# Side-chain swaps in an antibody Fv against a DksA C4-type domain-containing protein

The target was a DksA C4-type domain-containing protein from Actinomycetes, possibly a single domain of it. The site comprised two helical stretches and the loop between them. Every structure and effect described here was computed rather than measured.

Target sequence: MHVPEQIPDHLDFVGRGWHPLLTRLHEQLVAVSPSYSVQQVKEKYGTLRIHLYTGMLRHLNLGNTDWPDPDQAARYKDEDDAARALVHAAEQESARTCEACGNPGVPRDRAWIKTLCDDCAGHR

Starting Fv: VH: QVQLVQSGAEVKKPGSSVKVSCKASGYTSDISFVSWVRQAPGQGLEYLGIILTLPGAANYNEKFKGRVTITADKSTSTAYMELSSLRSEDTAVYYCARQEIYSSGSGYKEPVWGQGTMVTVSS VL: DVVMTQSPLSLPVTLGQPASISCRSSQSLVNSNGITLLYWFQQRPGQSPRRLIYKVSNLDSGVPDRFSGSGSGTDFTLKISRVEAEDVGVYYCMQSLGGQYTFGQGTKLEIK

Computed backbone of the complex, before any changes:
Amino acid sequence: MHVPEQIPDHLDFVGRGWHPLLTRLHEQLVAVSPSYSVQQVKEKYGTLRIHLYTGMLRHLNLGNTDWPDPDQAARYKDEDDAARALVHAAEQESARTCEACGNPGVPRDRAWIKTLCDDCAGHR
Amino acid sequence: QVQLVQSGAEVKKPGSSVKVSCKASGYTSDISFVSWVRQAPGQGLEYLGIILTLPGAANYNEKFKGRVTITADKSTSTAYMELSSLRSEDTAVYYCARQEIYSSGSGYKEPVWGQGTMVTVSS
Amino acid sequence: DVVMTQSPLSLPVTLGQPASISCRSSQSLVNSNGITLLYWFQQRPGQSPRRLIYKVSNLDSGVPDRFSGSGSGTDFTLKISRVEAEDVGVYYCMQSLGGQYTFGQGTKLEIK
Repeated sequence: MHVPEQIPDHLDFVGRGWHPLLTRLHEQLVAVSPSYSVQQVKEKYGTLRIHLYTGMLRHLNLGNTDWPDPDQAARYKDEDDAARALVHAAEQESARTCEACGNPGVPRDRAWIKTLCDDCAGHR
Repeated sequence: QVQLVQSGAEVKKPGSSVKVSCKASGYTSDISFVSWVRQAPGQGLEYLGIILTLPGAANYNEKFKGRVTITADKSTSTAYMELSSLRSEDTAVYYCARQEIYSSGSGYKEPVWGQGTMVTVSS
Repeated sequence: DVVMTQSPLSLPVTLGQPASISCRSSQSLVNSNGITLLYWFQQRPGQSPRRLIYKVSNLDSGVPDRFSGSGSGTDFTLKISRVEAEDVGVYYCMQSLGGQYTFGQGTKLEIK
């Protein structure tokens, strides 16, 4: 049995400061793609990187032997476009959100690029 | 609205491969179905396979699975069909057909056909 | 493999008279969503094929309303109410169940 894993199952892959924005993203995604599943949630270069199975990819990834007809394919495109817009907005918000605490942050160009607030970036 | 142009006729020897291209022009979508059908001289239509251009997933007629490969290049709006281990019975006109998938409520989406590509397999 | 069988294979018709082409499938063409995946194509002499009808009975854009499709399960019919000179060509039924398309043998329509 294949049970899709969604964003709440993937929170531990990033810092706790991003958990609220990911939880909000999940609620938005369920509204447009109730059965979406996560391919990957991670931090890269100081921002969220999120890849999902929605619409067409979800249909094919489940091993569905019924190929979509054109009307169904159009609905999958609508779902994919809506989900992509939500993911993009969340990824952009992460560039302004401290990954450690959730307060406003900025990318820190050090040995590993992270988005942190002044306090979390400081030597405390 | 969409037009398809296929690559030119080919003459091939048995055992070789052929790769036919199908280039779309006009208003194309990031998602389309591209199917490949062939017609031997004086014969009916035979399906080879189909590709969804996003994510690039293909489905093949089992008769040709292992010999046919269908791919798509989104940057050039071009689909390809490659048939390997050619035999004389593969002599046919090869057609592509493309159906654009637009958002819901969009206009009509009937398939458009290419002009056909004659592939002749002879010793 | 779904086998599509057309009848007749040759159909001479007098201009202005009706024509009917039968197509039978070796199994039901209804998919898991309850949609019947049966299509009709026309190929005029020297031309690429053209789809006329999708999902049993729906006419594509620009197809004259003298064409109609009907049927269910495994038995399907394409009808032309009044044959015109431009209707000469070969007609094919096709099924697309499971993305595994198969065509009937074709029916050659000719004017007597």

Numbering runs sequentially along each chain, not by an antibody scheme. At the start, CDR-H2 covered the target's hydrophobic Met56, Leu57, Leu60 and Trp67, with heavy-chain Phe33 alongside. CDR-H3 lay over target Pro70, Ala73 and Ala74 and hydrogen-bonded to Asp78. Salt bridges joined heavy-chain Asp30 to target Lys77 and light-chain Lys55 to target Asp71. Each trial was made on, and compared with, the parent sequence, meaning the best design up to then.

## Trial 1: heavy-chain Tyr102→Leu

The model indicated that heavy-chain Tyr102→Leu weakened the interface, and the swap was dropped. This CDR-H3 tyrosine had only grazed target Ala74 and Lys77. The variant could not be placed reliably, and such light contacts did not explain the loss.

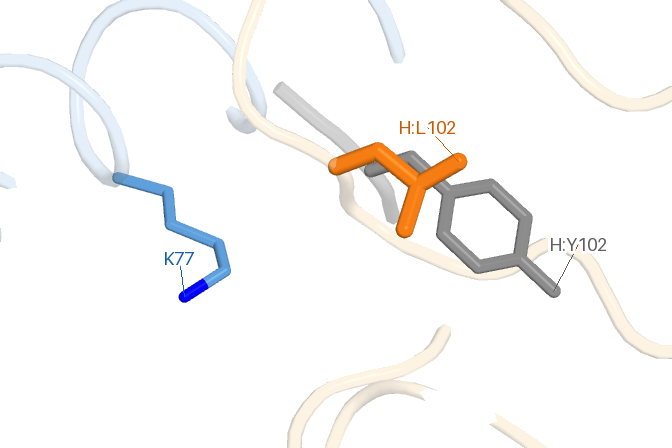
Heavy-chain Tyr102→Leu beside target Lys77, with the old side chain gray, the new one orange and the target's residues blue. Dashes in these pictures mark polar contacts in a single prediction; some don't hold up in repeat predictions, and the text doesn't count them.

## Trial 2: heavy-chain Leu52→Glu

All told, the heavy-chain Leu52→Glu variant was predicted to bind more weakly, so the parent sequence stood. The leucine, in CDR-H2, had rested against target Met56 and Trp67. No dependable pose emerged for the glutamate, but burying a carboxylate against methionine and tryptophan would probably cost hydration with little in return.

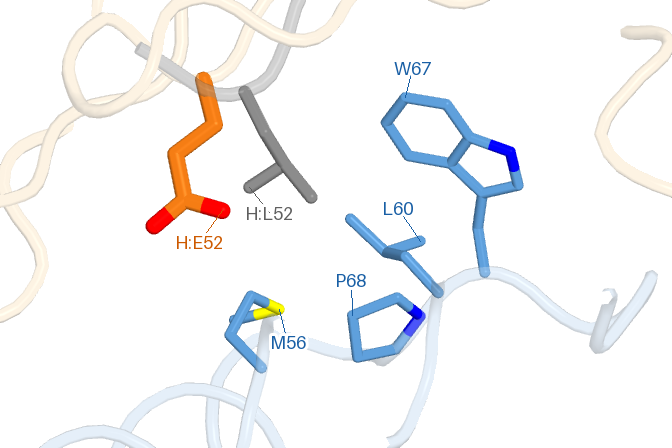
Heavy-chain Leu52→Glu, laid onto the earlier design's pose, with target Met56, Leu60, Trp67 and Pro68.

## Trial 3: heavy-chain Ser29→Leu

Carrying heavy-chain Ser29→Leu, the Fv was impaired in predicted binding and was set aside. The CDR-H1 serine had merely brushed target Lys77, and the variant's placement was uncertain. Leucine may have disturbed the loop, though the contacts offered no explanation.

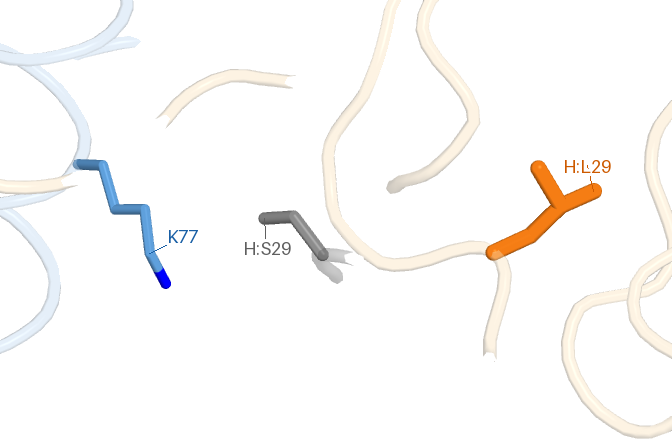
Heavy-chain Ser29→Leu, superimposed on the earlier design's pose, near target Lys77.

## Trial 4: heavy-chain Ile101→Glu

For heavy-chain Ile101→Glu, the computed binding outlook was negative, and the isoleucine stayed. From CDR-H3 it had covered target Pro70, Ala73 and Ala74. The variant found no convincing pose; presumably these small nonpolar side chains gave a charged group nothing to pair with.

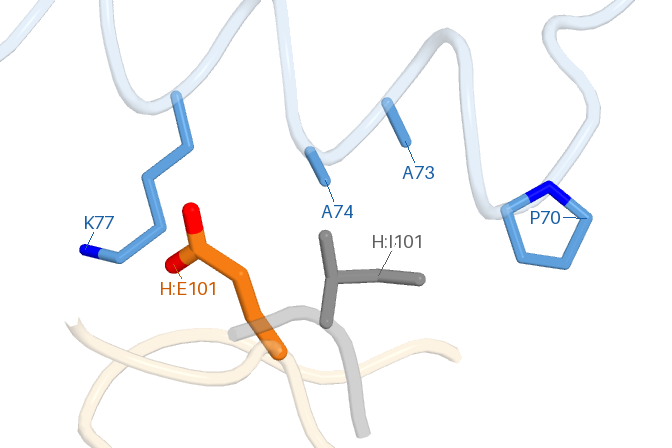
Heavy-chain Ile101→Glu, overlaid on the earlier design's pose, with target Pro70, Ala73, Ala74 and Lys77.

## Trial 5: heavy-chain Ser32→Tyr and Ile101→Val

Together, heavy-chain Ser32→Tyr and Ile101→Val were predicted to weaken binding, and neither was kept. The CDR-H1 serine had made no consistent target contact, whereas the isoleucine had sat on target Pro70, Ala73 and Ala74. Valine may have covered that patch less fully, or tyrosine may have crowded its loop. The pose was unreliable, and the two effects could not be separated.

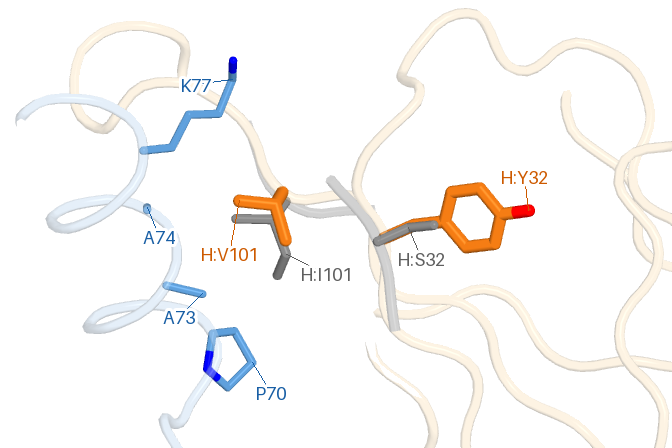
Heavy-chain Ile101→Val and Ser32→Tyr with target Pro70, Ala73, Ala74 and Lys77.

## Trial 6: heavy-chain Tyr102→Gly and light-chain Ser32→Arg

In the model, heavy-chain Tyr102→Gly with light-chain Ser32→Arg weakened the interface, so both were discarded. The tyrosine had skimmed target Ala74 and Lys77, and the CDR-L1 serine had skimmed target Asp66. Glycine could have loosened CDR-H3, but with two swaps and no trustworthy pose, the cause remained open.

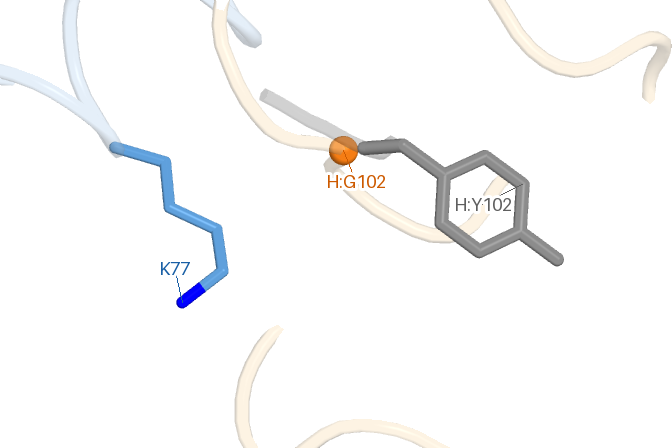
Heavy-chain Tyr102→Gly near target Lys77.

## Trial 7: heavy-chain Leu52→Gly

Overall, the heavy-chain Leu52→Gly variant was expected to bind more weakly, and the leucine was retained. Glycine removed the side chain that had met target Met56 and Trp67, and the complex was poorly defined. Taken with the glutamate result, this suggested that the position needed nonpolar bulk, beyond simply being uncharged.

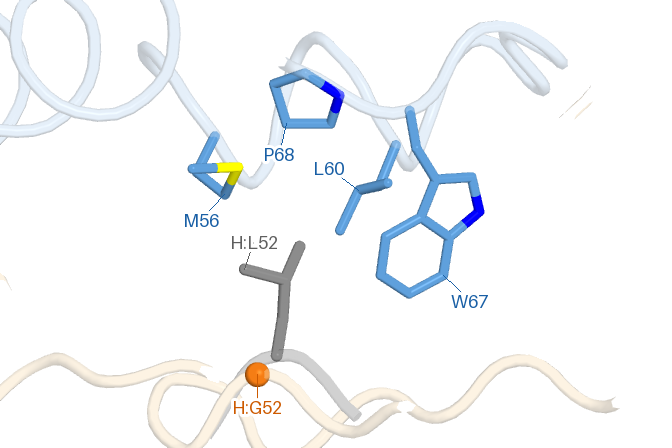
Heavy-chain Leu52→Gly, laid onto the earlier design's pose, with target Met56, Leu60, Trp67 and Pro68.

## Trial 8: heavy-chain Ala58→Glu

With heavy-chain Ala58→Glu, the Fv was about unchanged in predicted binding, and the parent sequence stood. Alanine and glutamate alike only grazed target Trp67, while neighbouring heavy-chain Ala57 gained packing against that ring. This CDR-H2 position was probably peripheral enough for a charge to remain in water.

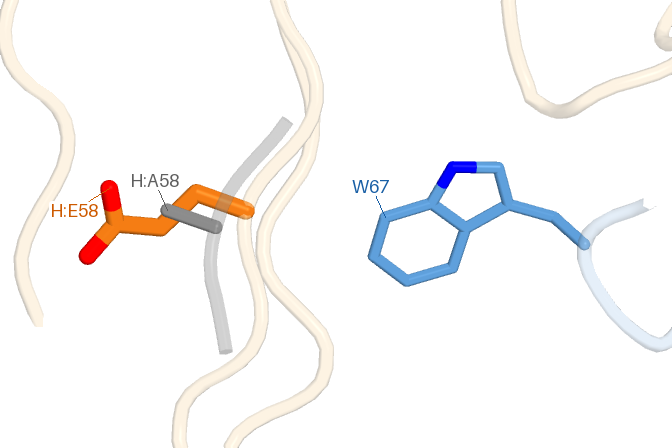
Heavy-chain Ala58→Glu beside target Trp67.

## Trial 9: heavy-chain Leu54→Phe

The computed binding outlook for heavy-chain Leu54→Phe was positive, and this variant became the parent sequence. Like the leucine, the phenylalanine made only glancing contact with target Met56, but nearby heavy-chain Leu52 now also reached target Pro68. The ring may have helped seat CDR-H2 on the hydrophobic patch, although its own contacts did not account for the gain.

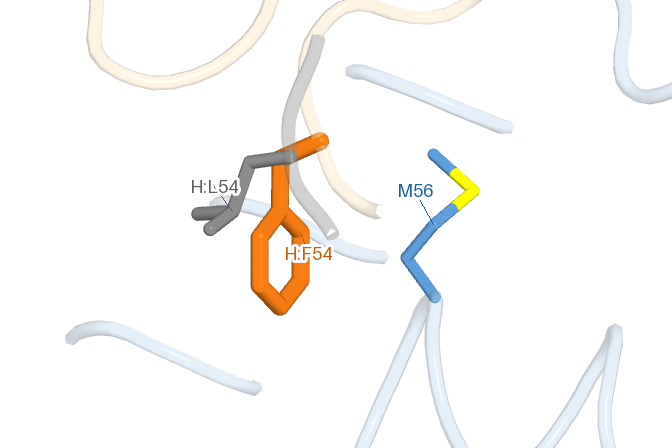
Heavy-chain Leu54→Phe beside target Met56.

## Trial 10: heavy-chain Tyr102→Gln

Heavy-chain Tyr102→Gln was predicted to weaken binding and was not adopted. Glutamine brushed target Ala74 and Lys77 as tyrosine had, but the surrounding contacts shifted. Heavy-chain Ile31 lost target Lys77, and heavy-chain Phe33 exchanged target Asp69 and Pro70 for Met56. Heavy-chain Ile101 and Tyr108 picked up target Lys77 and Pro70, respectively. These mixed changes gave no clear reason for the decline.

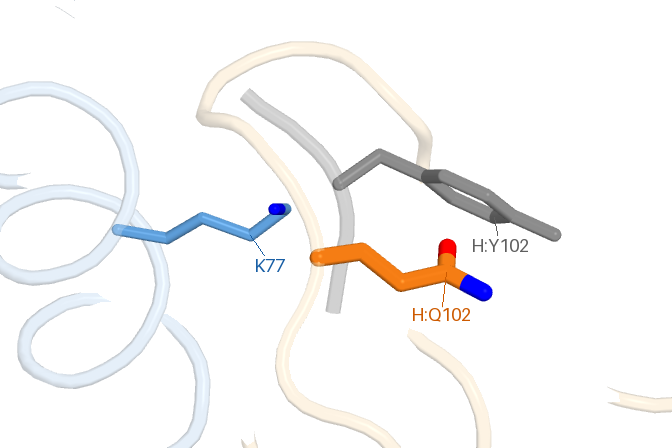
Heavy-chain Tyr102→Gln near target Lys77.

## Trial 11: heavy-chain Ser29→Gln and Ile101→Phe

According to the model, heavy-chain Ser29→Gln with Ile101→Phe greatly weakened the interface, and both were dropped. The serine had scarcely met target Lys77, while the isoleucine had fitted against target Pro70, Ala73 and Ala74. The variant had no credible placement. Phenylalanine may have been too bulky so close to the helix, but the glutamine could also have contributed.

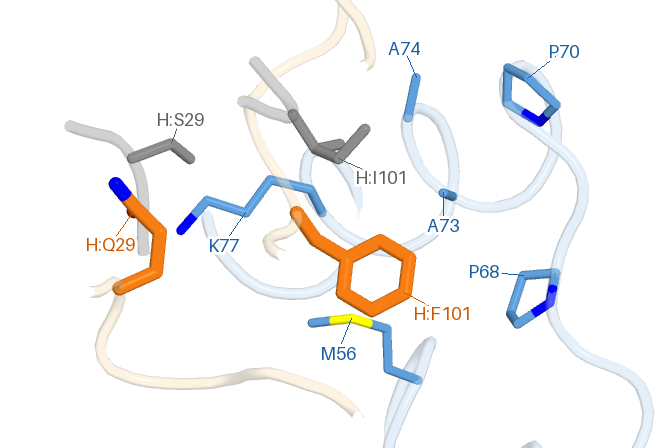
Heavy-chain Ile101→Phe and Ser29→Gln with target Met56, Pro68, Pro70, Ala73, Ala74 and Lys77.

## Trial 12: heavy-chain Leu52→Val and Pro55→Ala

All told, the variant with heavy-chain Leu52→Val and Pro55→Ala was predicted to bind far more weakly and went no further. In the parent sequence, the leucine had contacted target Met56, Trp67 and Pro68, and the proline had covered target Leu57 and Leu60. The new pose was uncertain. Trimming both residues plausibly left the hydrophobic patch underfilled, and losing proline may also have relaxed CDR-H2.

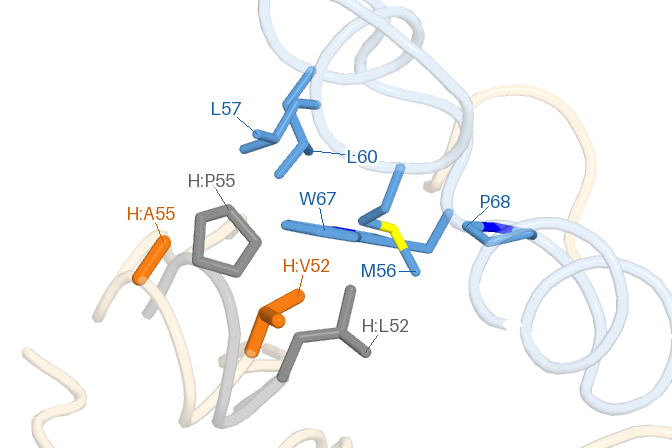
Heavy-chain Leu52→Val and Pro55→Ala with target Met56, Leu57, Leu60, Trp67 and Pro68.

## Trial 13: heavy-chain Ile31→Tyr and light-chain Ile35→Asn

Carrying heavy-chain Ile31→Tyr and light-chain Ile35→Asn, the Fv improved in predicted binding, and both swaps entered the parent sequence. In CDR-H1, isoleucine had leaned on target Lys77 alone. Tyrosine kept that contact, extended to target Met56 and Asp80, and hydrogen-bonded to the aspartate. Adjacent heavy-chain Asp30 lost its salt bridge with target Lys77 but also escaped the like charge of target Asp81.

In CDR-L1, isoleucine had made no lasting contact, whereas asparagine hydrogen-bonded to target Asp69 and Asp71. Light-chain Ser32 gained a hydrogen bond to target Asp66, and light-chain Asn33 bonded to target Asp69 and lay against Gln72. Both swaps supplied donors to carboxylates, a plausible source of the gain, though neither was tested alone.

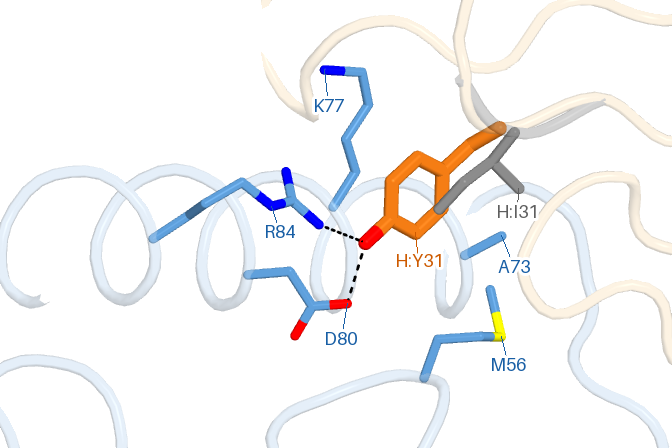
Heavy-chain Ile31→Tyr with target Met56, Ala73, Lys77, Asp80 and Arg84.

## Trial 14: heavy-chain Ala57→Lys

For heavy-chain Ala57→Lys, the modelled binding outlook was positive, and the swap was carried forward. The CDR-H2 alanine had rested on target Trp67; lysine spanned both Trp67 and Leu60. Elsewhere, heavy-chain Tyr108 gained contact with target Asp71. The lysine formed no salt bridge, so its long aliphatic stem was a likelier contributor than its charge.

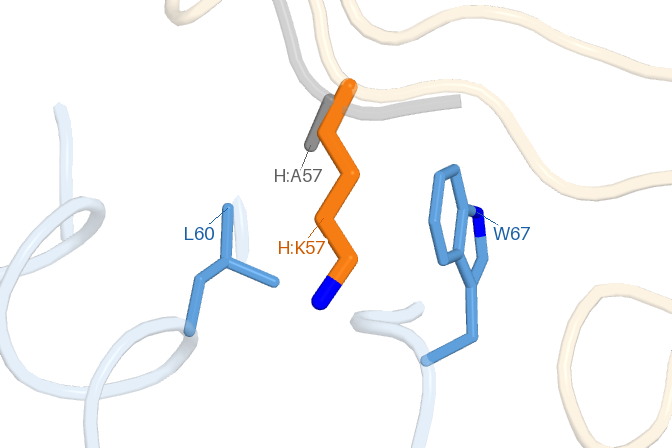
Heavy-chain Ala57→Lys with target Leu60 and Trp67.

## Trial 15: heavy-chain Tyr102→Thr

Heavy-chain Tyr102→Thr was predicted to leave binding about the same, so the tyrosine stayed. In this parent sequence it had a backbone hydrogen bond to target Lys77. Threonine only skimmed target Ala74 and Lys77, and heavy-chain Ile101 lost its contact with target Pro70. The ring was apparently dispensable here. The contacts did not explain why threonine was tolerated when leucine and glutamine were not, though those were tried in different parent sequences.

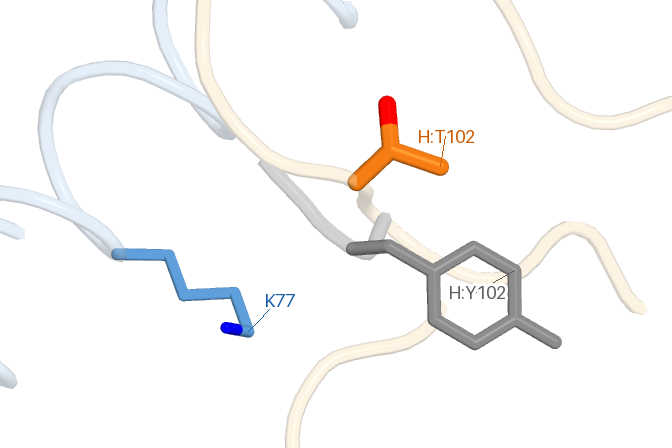
Heavy-chain Tyr102→Thr near target Lys77.

## Trial 16: heavy-chain Ser104→His and light-chain Gly99→Phe

The model indicated that heavy-chain Ser104→His with light-chain Gly99→Phe sharply weakened the interface, and neither was kept. In CDR-H3, histidine retained the backbone hydrogen bond to target Asp78 but traded serine's side-chain bond for packing against target Ala74 and Arg75. In CDR-L3, phenylalanine pressed on target Trp67, which glycine had hardly reached.

Meanwhile, heavy-chain Phe33, Leu52 and Phe54 lost their packing against target Trp67, Pro68 and Met56, respectively. The added bulk may have displaced the heavy chain from the hydrophobic patch, but neither swap could be singled out.

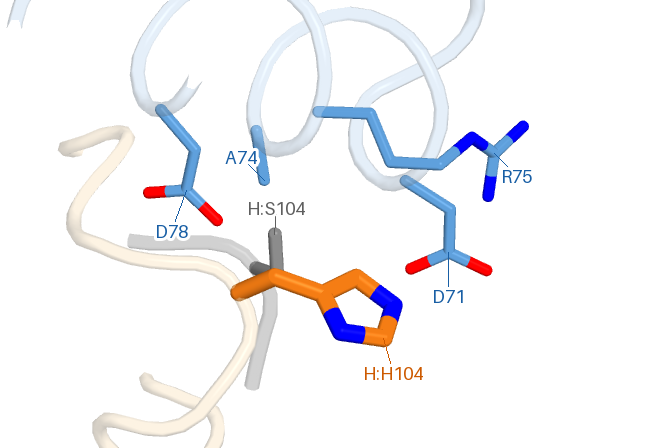
Heavy-chain Ser104→His with target Asp71, Ala74, Arg75 and Asp78.

## The design with heavy-chain Ile31→Tyr, Leu54→Phe and Ala57→Lys and light-chain Ile35→Asn

The best design came from trial 14. It was predicted to bind far better than the starting Fv, with moderate confidence in the modelled interface.

Final Fv: VH: QVQLVQSGAEVKKPGSSVKVSCKASGYTSDYSFVSWVRQAPGQGLEYLGIILTFPGKANYNEKFKGRVTITADKSTSTAYMELSSLRSEDTAVYYCARQEIYSSGSGYKEPVWGQGTMVTVSS VL: DVVMTQSPLSLPVTLGQPASISCRSSQSLVNSNGNTLLYWFQQRPGQSPRRLIYKVSNLDSGVPDRFSGSGSGTDFTLKISRVEAEDVGVYYCMQSLGGQYTFGQGTKLEIK

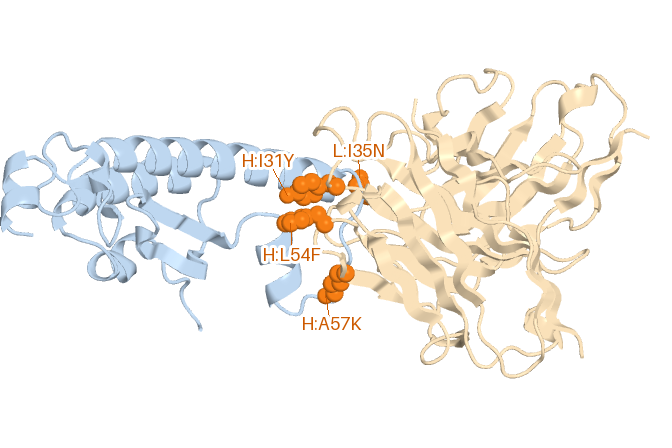
The whole final complex, with the target pale blue, the Fv pale orange and the side chains that differ from the start as orange spheres.

## What this target wanted from a binder

The predictions favored close nonpolar packing over target Met56, Leu57, Leu60, Trp67 and Pro68. Heavy-chain Phe33, Ile50, Leu52, Phe54 and Pro55 supplied most of it, with the long Lys57 side chain extending the cover. Over target Pro70, Ala73 and Ala74, they favored a medium-sized aliphatic residue, heavy-chain Ile101. Every variant replacing it fared worse, although only glutamate was tried alone.

Around that core, they favored hydrogen-bond donors facing the target's aspartates. Heavy-chain Tyr31 bonded to target Asp80 and also Arg84, and heavy-chain Ser104 to target Asp78. Light-chain Asn31, Ser32, Asn33 and Asn35 collectively engaged target Asp66, Asp69 and Asp71, with light-chain Lys55 adding a salt bridge to the last.

The predictions argued against placing carboxylates on the nonpolar patches or shrinking the CDR-H2 side chains that covered them. Paired swaps also hinted that extra bulk was costly where it displaced existing packing. Even lightly engaged positions, such as heavy-chain Ser29 and Tyr102, could not be assumed free to change.